# Fitting a Helical Minibinder to ThiS

An exposed β-sheet poses a mixed chemical problem: nonpolar side chains lie beside charged loops and backbone groups, and a binder must compensate for the water it strips from each polar atom. The target here, the bacterial thiamine biosynthesis protein ThiS, presented such a surface to an 88-residue helical minibinder. All structures and binding outcomes below were predicted by computation, and none came from an assay.

Target sequence: MVSVTFTAHLQRHVDCPRHVLQAATLAEALEQVFKTSPRARGYLLDDQGALRAHVAVFIDGQRARDRQHLSDALRPDADVHVLQALTGG

Starting binder sequence: HETKAEVKRRLRRIVRRVIRLAERIERKLAKRRHLRAGRKLLRHFKRFRGFLENFEGKIPEVEDPQEEISWIVEYFNFLFRFALRIIN

Computed backbone of the complex, before any changes:
């Protein structure tokens, strides 16, 4: 099962609990998260569906490479971590 | 107040420090390979360190070095909290 975890800074804004799910790509994982936490979509993605500039995603410690289409492949037991940078403060 | 060049120098120092800290944590996690959590965290730290080693050479071209500092520190601290549960 793939896990998707949001850092404490993001959770203050979106109230998005950790998810355990089946997904083959980052896009598939995040769409499942958005079904239960729809406010997360606006925080993470722009109008074109790409990751917002201040959002970083790590897959098993590696920064996600496809910010536009989120096509990064996920292992069956991948750990996805989603962060929001605090540089705006 | 800080110039962009000054922030980039601070980013480089932080990247190098996080690389060294990750190496120390990896050595401790290697003693926990009998635990699934230990193997998973070791893999995360190794991959994050590899990312940072490659990223260090790209710092001169970074558009927003303050933003990079913020998420690097946040992600390291996030992984470190999990590591503390099993290395002590």
């Amino acid at each position: 099962m793939v896990s998707v975890t949001f850092t404490a800074h993001l959770q203050r804004h979106v109230d998005c609990p950790r998810h355990v799910l089946q997904a083959a790509t980052l896009a598939e994982a995040l769409e499942q998260v958005f079904k239960t936490s729809p406010r997360a979509r606006g925080y993470l993605l722009d109008d074109q569906g790409a990751l917002r500039a201040h959002v970083a995603v790590f897959i098993d410690g590696q920064r996600a490479r496809d910010r536009q289409h989120l096509s990064d492949a996920l292992r069956p037991d991948a750990d996805v971590h989603v962060l929001q940078a605090l540089t705006g403060g | 107040h800080e110039t962009k060049a000054e922030v980039k120098r601070r980013l480089r120092r932080i990247v190098r420090r996080v690389i060294r800290l990750a190496e120390r944590i990896e050595r401790k996690l290697a003693k926990r390979r009998h635990l699934r959590a230990g193997r998973k965290l070791l893999r995360h730290f190794k991959r994050f360190r590899g990312f940072l080693e490659n990223f260090e050479g790209k710092i001169p071209e970074v558009e927003d070095p303050q933003e990079e500092i913020s998420w690097i520190v946040e992600y390291f601290n996030f992984l470190f909290r999990f590591a503390l549960r099993i290395i002590n």

Each candidate was made from the best design so far, called the reference, and compared with it. All changes were in the binder, and residues of ThiS are marked as the target's.

## 1. Y to F at position 75

Binder Y75, in helix 3, lay against target F58, G61, H81 and L83 and hydrogen-bonded to the target G61 backbone. The F variant was predicted to bind less avidly than the reference. It could not be placed reliably on the target. Because F lacks only the hydroxyl of Y, that group's hydrogen bond probably mattered.

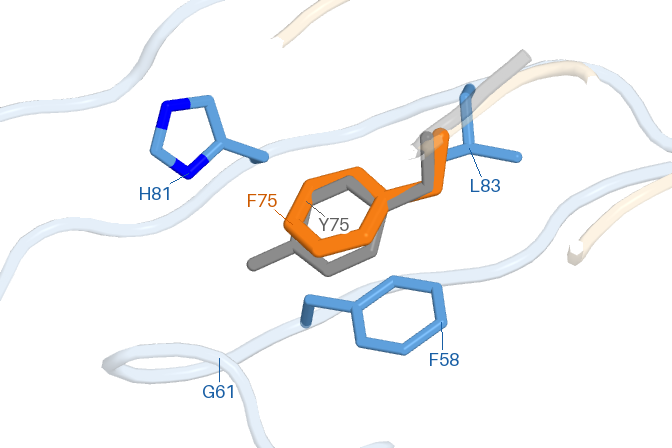
Y to F at position 75, with the old side chain gray, the new one orange, and target F58, G61, H81 and L83 blue. Each close-up shows one of several predicted models, with close polar atoms joined by dashes; a bond that most other predictions lack is treated as absent in the text.

## 2. W to D at position 71

Binder W71, in helix 3, rested on target A56, F58 and R63. With D there, the complex was predicted to form less readily. No dependable bound arrangement emerged, but a small carboxylate presumably made a poor cover for a largely nonpolar patch.

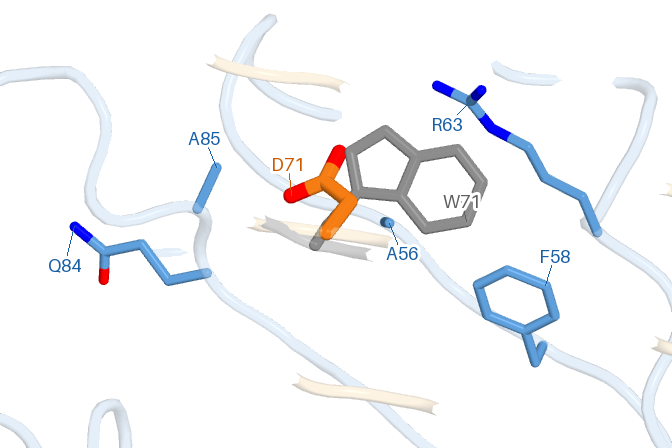
W to D at position 71, laid onto the reference's pose, near target A56, F58 and R63.

## 3. E to M at position 67

Binder E67, in helix 3, hydrogen-bonded to the target H54 backbone and touched target A85. Introducing M was predicted to make binding much tighter, and this candidate became the reference.

Binder M67 lay against target A53, H54 and A85. Binder W71 took up a hydrogen bond to the target H54 backbone and left target F58, while binder E74 lost its bond to target T7. A flexible, nonpolar side chain probably suited these alanine-bearing loops better than a charge that was costly to bury.

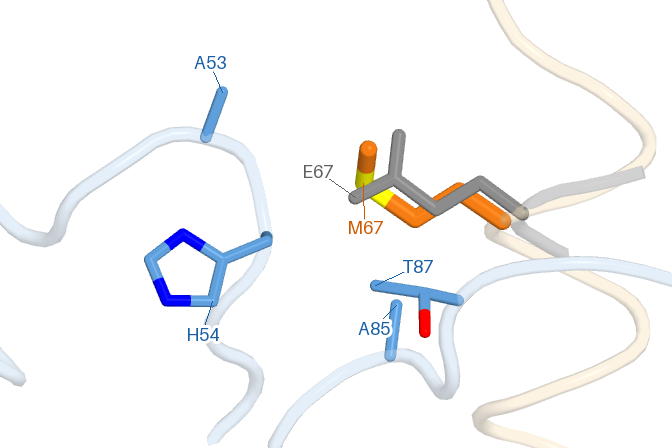
E to M at position 67, beside target A53, H54, A85 and T87.

## 4. F to Y at position 51

Binder F51, in helix 2, contacted target F58 and R63. For the Y variant, expected binding was on par with that of the reference, which was retained. The ring kept both partners, and binder R47 gained a hydrogen bond to target Q62. The added hydroxyl apparently contributed little.

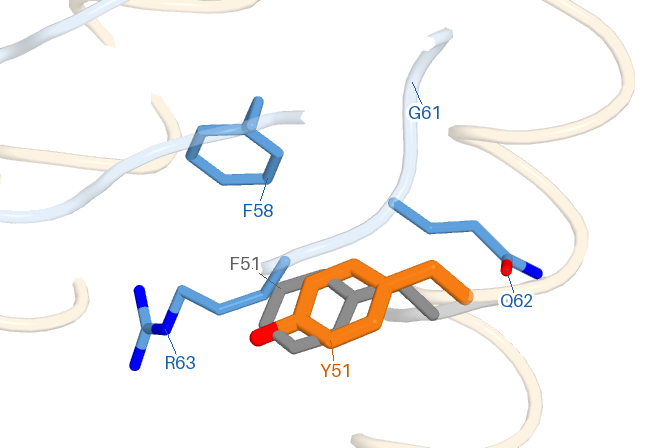
F to Y at position 51, near target F58 and R63.

## 5. L to A at position 41 and E to Q at position 74

Binder L41, in helix 2, had no lasting target contact, whereas E74, in helix 3, touched target T7 and L83. The double variant was predicted to bind more avidly, and both changes were carried forward.

Binder A41 also stayed off the target. Binder Q74 hydrogen-bonded to the backbone of target Q84, a residue that binder W71 now touched, and binder R47 bonded to target Q62. An amide can donate a hydrogen bond where a carboxylate cannot, which offered a plausible explanation, although neither change was tested alone.

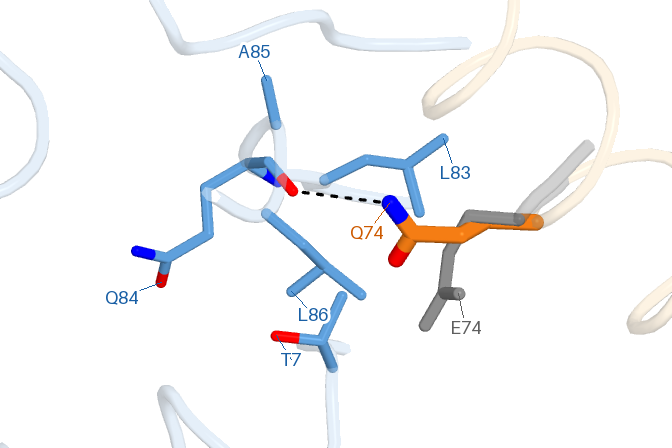
E to Q at position 74, near target T7, L83 and Q84.

## 6. F to I at position 78

Binder F78, in helix 3, leaned on target H81. With I in its place, the complex was predicted to form more readily, and the change was kept. Binder I78 still met target H81, while binder R47 gained a hydrogen bond to the target I59 backbone and binder R43 lost its packing against target D60. The smaller side chain may have let the helices settle differently, though its own contacts did not explain the gain.

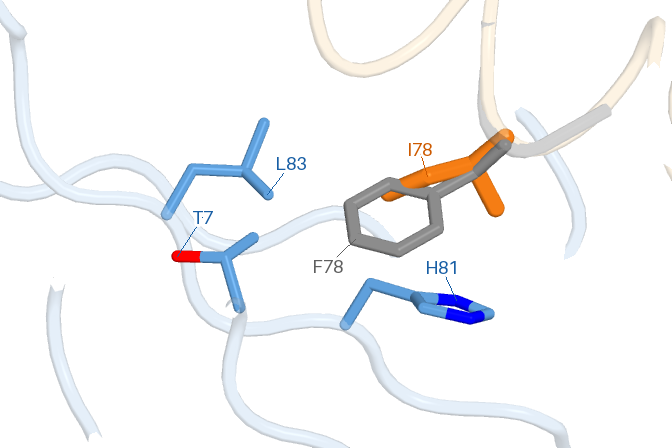
F to I at position 78, beside target T7, H81 and L83.

## 7. R to P at position 43

Binder R43, in helix 2, formed a salt bridge with target D60 and lay against the like-charged target R75. Introducing P was expected to weaken binding, so R remained. Proline made no stable target contact, binder H44 switched its hydrogen bond from target D60 to D79, and binder R47 lost its bond to target I59. Besides removing the charge, proline may have distorted the helix, since it has no backbone NH.

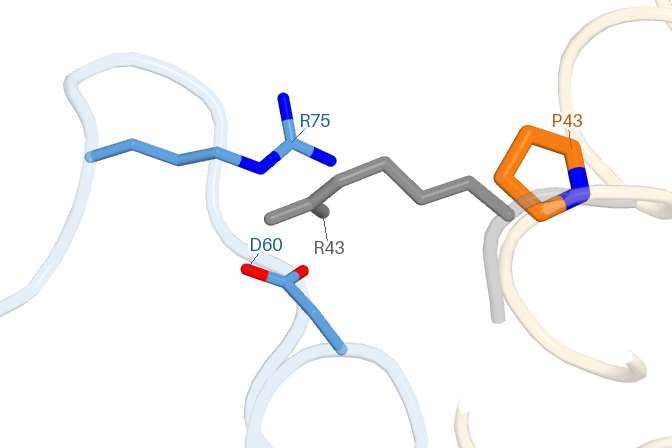
R to P at position 43, near target D60 and R75.

## 8. F to Q at position 48

Binder F48, in helix 2, covered target F58 and G61 and shared a backbone-to-backbone hydrogen bond with the latter. For the Q variant, expected binding was weaker than the reference's. The backbone bond survived, but binder positions 48 and 51 both lost contact with target F58. Binder W71 now reached that ring, apparently too little to replace the lost aromatic packing.

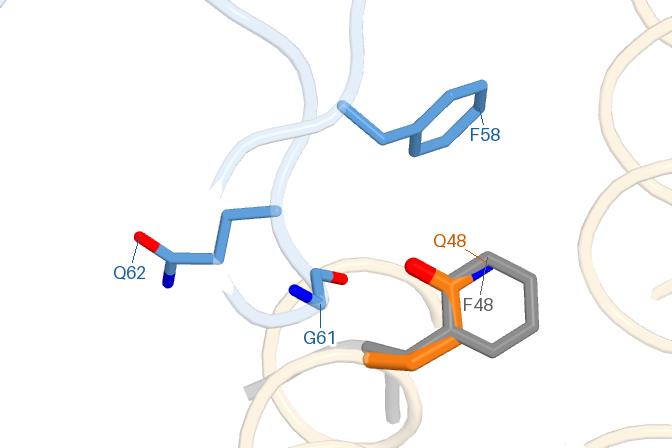
F to Q at position 48, beside target F58, G61 and Q62.

## 9. K to R at position 40 and W to D at position 71

Binder K40, in helix 2, formed a salt bridge with target D79. Binder W71 covered target H54, V55, A56 and A85 and bonded to the target H54 backbone. This variant was predicted to bind far less avidly than the reference.

Binder R40 formed salt bridges with target D77 and D79, while binder D71 touched target A56 and paired with target R63. The new ion pairs probably could not repay the lost nonpolar contact. That reading agreed with candidate 2, although the effect of binder R40 was not isolated.

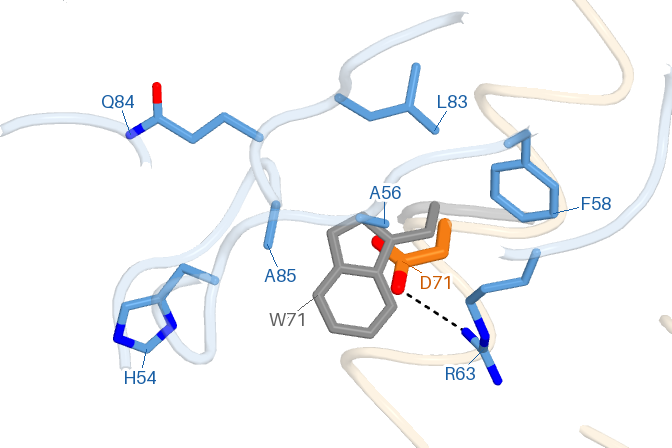
W to D at position 71, near target H54, A56, R63 and A85.

## 10. K to T at position 40 and S to P at position 70

Binder K40 paired with target D79, while binder S70, in helix 3, touched target A85 and hydrogen-bonded to the target L86 backbone. After both changes, the complex was predicted to form much less readily. Binder T40 only grazed target D79, and binder P70 kept the contact with target A85 without the hydrogen bond. Either lost interaction, or helix strain from proline, could have been responsible.

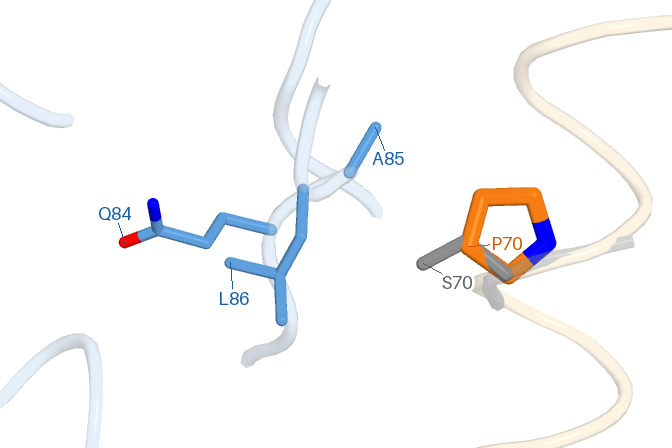
S to P at position 70, beside target Q84, A85 and L86.

## 11. W to F at position 71

Binder W71 spanned target H54, V55, A56 and A85. Introducing F was expected to make little difference to binding, and the reference stood. The smaller ring kept those neighbors and added target R63 and Q84, but made no hydrogen bond to the target H54 backbone. Nonpolar coverage therefore seemed more important here than that bond.

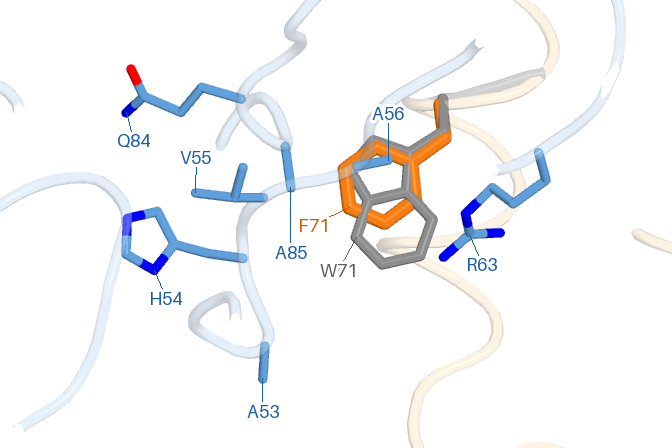
W to F at position 71, near target H54, V55, A56 and A85.

## 12. R to N at position 43 and E to F at position 68

Binder R43 formed a salt bridge with target D60, as did binder E68, in helix 3, with target R63. For this variant, expected binding was far weaker than the reference's. Binder N43 made no persistent contact, and binder F68 merely lay against target R63. Losing both ion pairs was the likely cause, though their shares could not be separated.

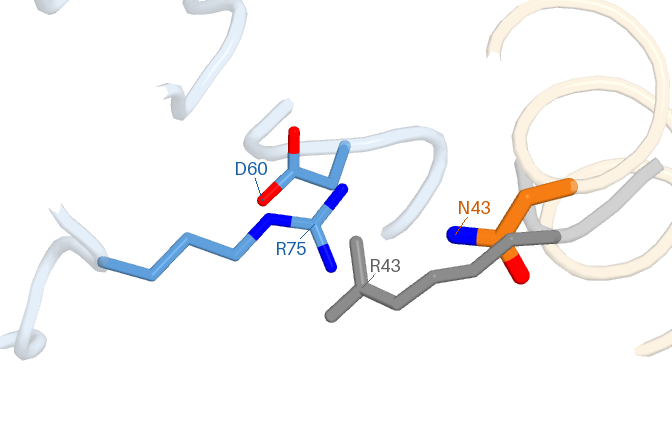
R to N at position 43, near target D60 and R75.

## 13. F to N at position 48 and S to E at position 70

Binder F48 contacted target F58 and G61, and binder S70 engaged target A85 and L86. The double variant was predicted to bind far less avidly than the reference. Its position on the target was too uncertain to assign contacts. N may have sacrificed aromatic packing, as Q had, while E may have crowded the target loop.

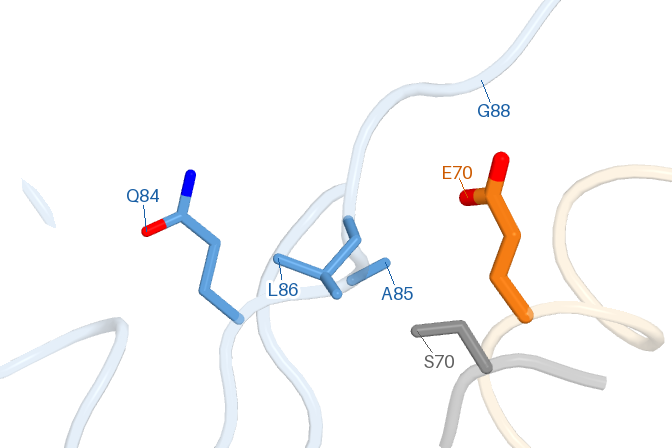
S to E at position 70, beside target Q84, A85, L86 and G88.

## 14. R to I at position 24 and E to D at position 56

Neither binder R24, in helix 1, nor E56, in helix 2, consistently touched the target. With both changes, the complex was predicted to form about as readily, and neither was kept. The new residues also stayed outside the interface, which probably explained the result.

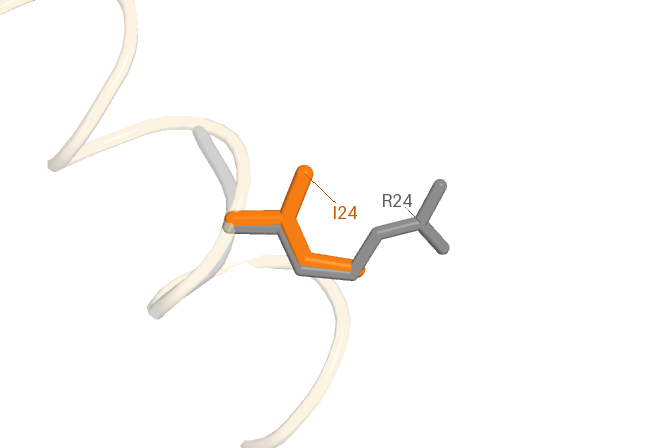
R to I at position 24, with no target residue near enough to draw.

## 15. E to K at position 23

Binder E23, in helix 1, had no regular partner on the target. Introducing K was expected to leave binding essentially unchanged, and the reference stood. Binder K23 found no partner either, although binder Y75 gained contact with target L83. The reversed charge was presumably too remote to matter.

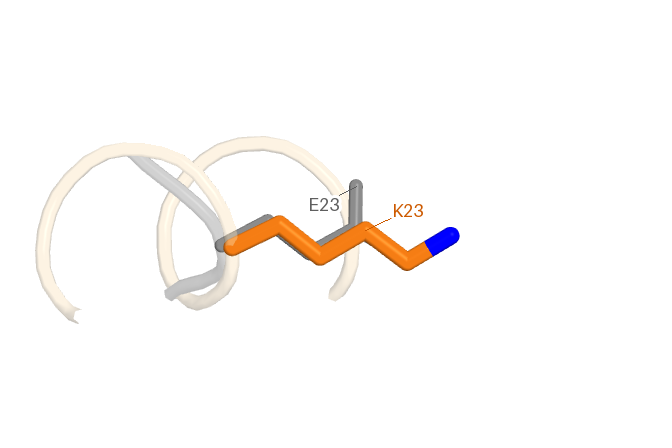
E to K at position 23, with no target residue in drawing range.

## 16. W to L at position 71

Binder W71 lay across target H54, V55, A56 and A85. For the L variant, expected binding roughly matched the reference's, and W was retained. Binder L71 contacted target A56, L83, Q84 and A85, while binder Q74 and Y75 also reached target L83. Taken with the F and D variants, this suggested a need for nonpolar bulk, with or without a ring.

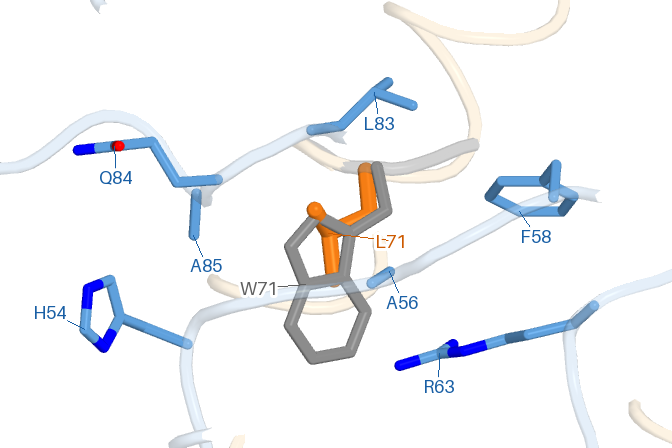
W to L at position 71, near target A56, L83, Q84 and A85.

## 17. K to R at position 58

Binder K58, in helix 2, made no sustained target contact. The R variant was predicted to bind about as avidly as the reference and was not adopted. R preserved the charge and likewise stayed off the target, so the interface probably sensed little difference.

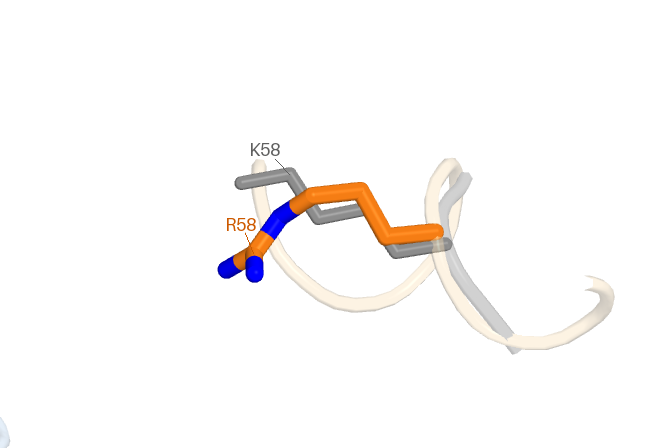
K to R at position 58, with no target residue close enough to show.

## 18. F to L at position 55

Binder F55, in helix 2, only brushed target R63. With L there, the complex was predicted to form about as readily, leaving the reference in place. Binder L55 had no lasting target contact, and binder R47 lost its hydrogen bond to target Q62. Both interactions appeared dispensable.

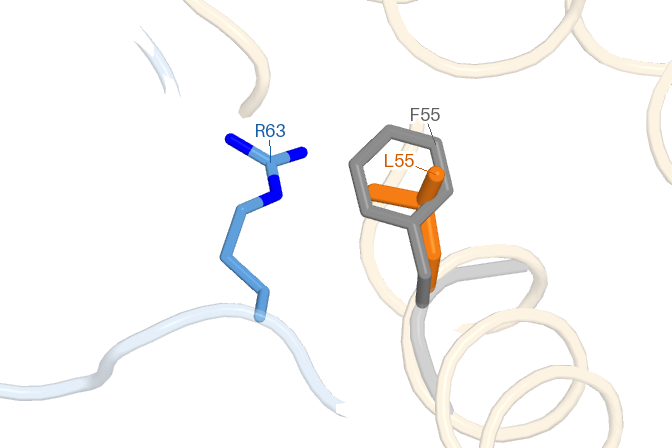
F to L at position 55, near target R63.

## The resulting design and the needs of the site

Candidate 6 was the best overall, with predicted binding far better than that of the start. It carried L to A at position 41, E to M at position 67, E to Q at position 74 and F to I at position 78.

Final binder sequence: HETKAEVKRRLRRIVRRVIRLAERIERKLAKRRHLRAGRKALRHFKRFRGFLENFEGKIPEVEDPQMEISWIVQYFNILFRFALRIIN

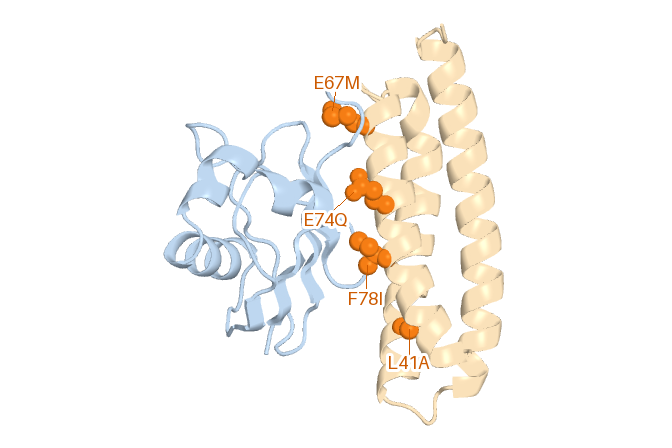
The whole final complex, with the target pale blue, the binder pale orange, and side chains that differ from the start as orange spheres.

The predictions favored a nonpolar center supplied by binder helices 2 and 3: F48 against target F58, M67 against target A53, H54 and A85, and I78 against target H81. Binder position 71 called for a substantial nonpolar side chain over target A56, with W, F and L serving about equally.

Around that center, they favored neutral hydrogen-bonding groups facing the target backbone. Binder Y75, bonded to target G61, was the clearest case, while binder Q74 and S70 were supported only by paired changes. The favored design also matched charges, pairing binder K40, R43 and E68 with target D79, D60 and R63, respectively, although only position 43 was tested alone.

The predictions argued against D at binder position 71, polar amides at 48, removal of the hydroxyl at 75, proline in the contacting helices, and loss of the salt bridges. Changes confined to positions outside the interface offered no predicted advantage.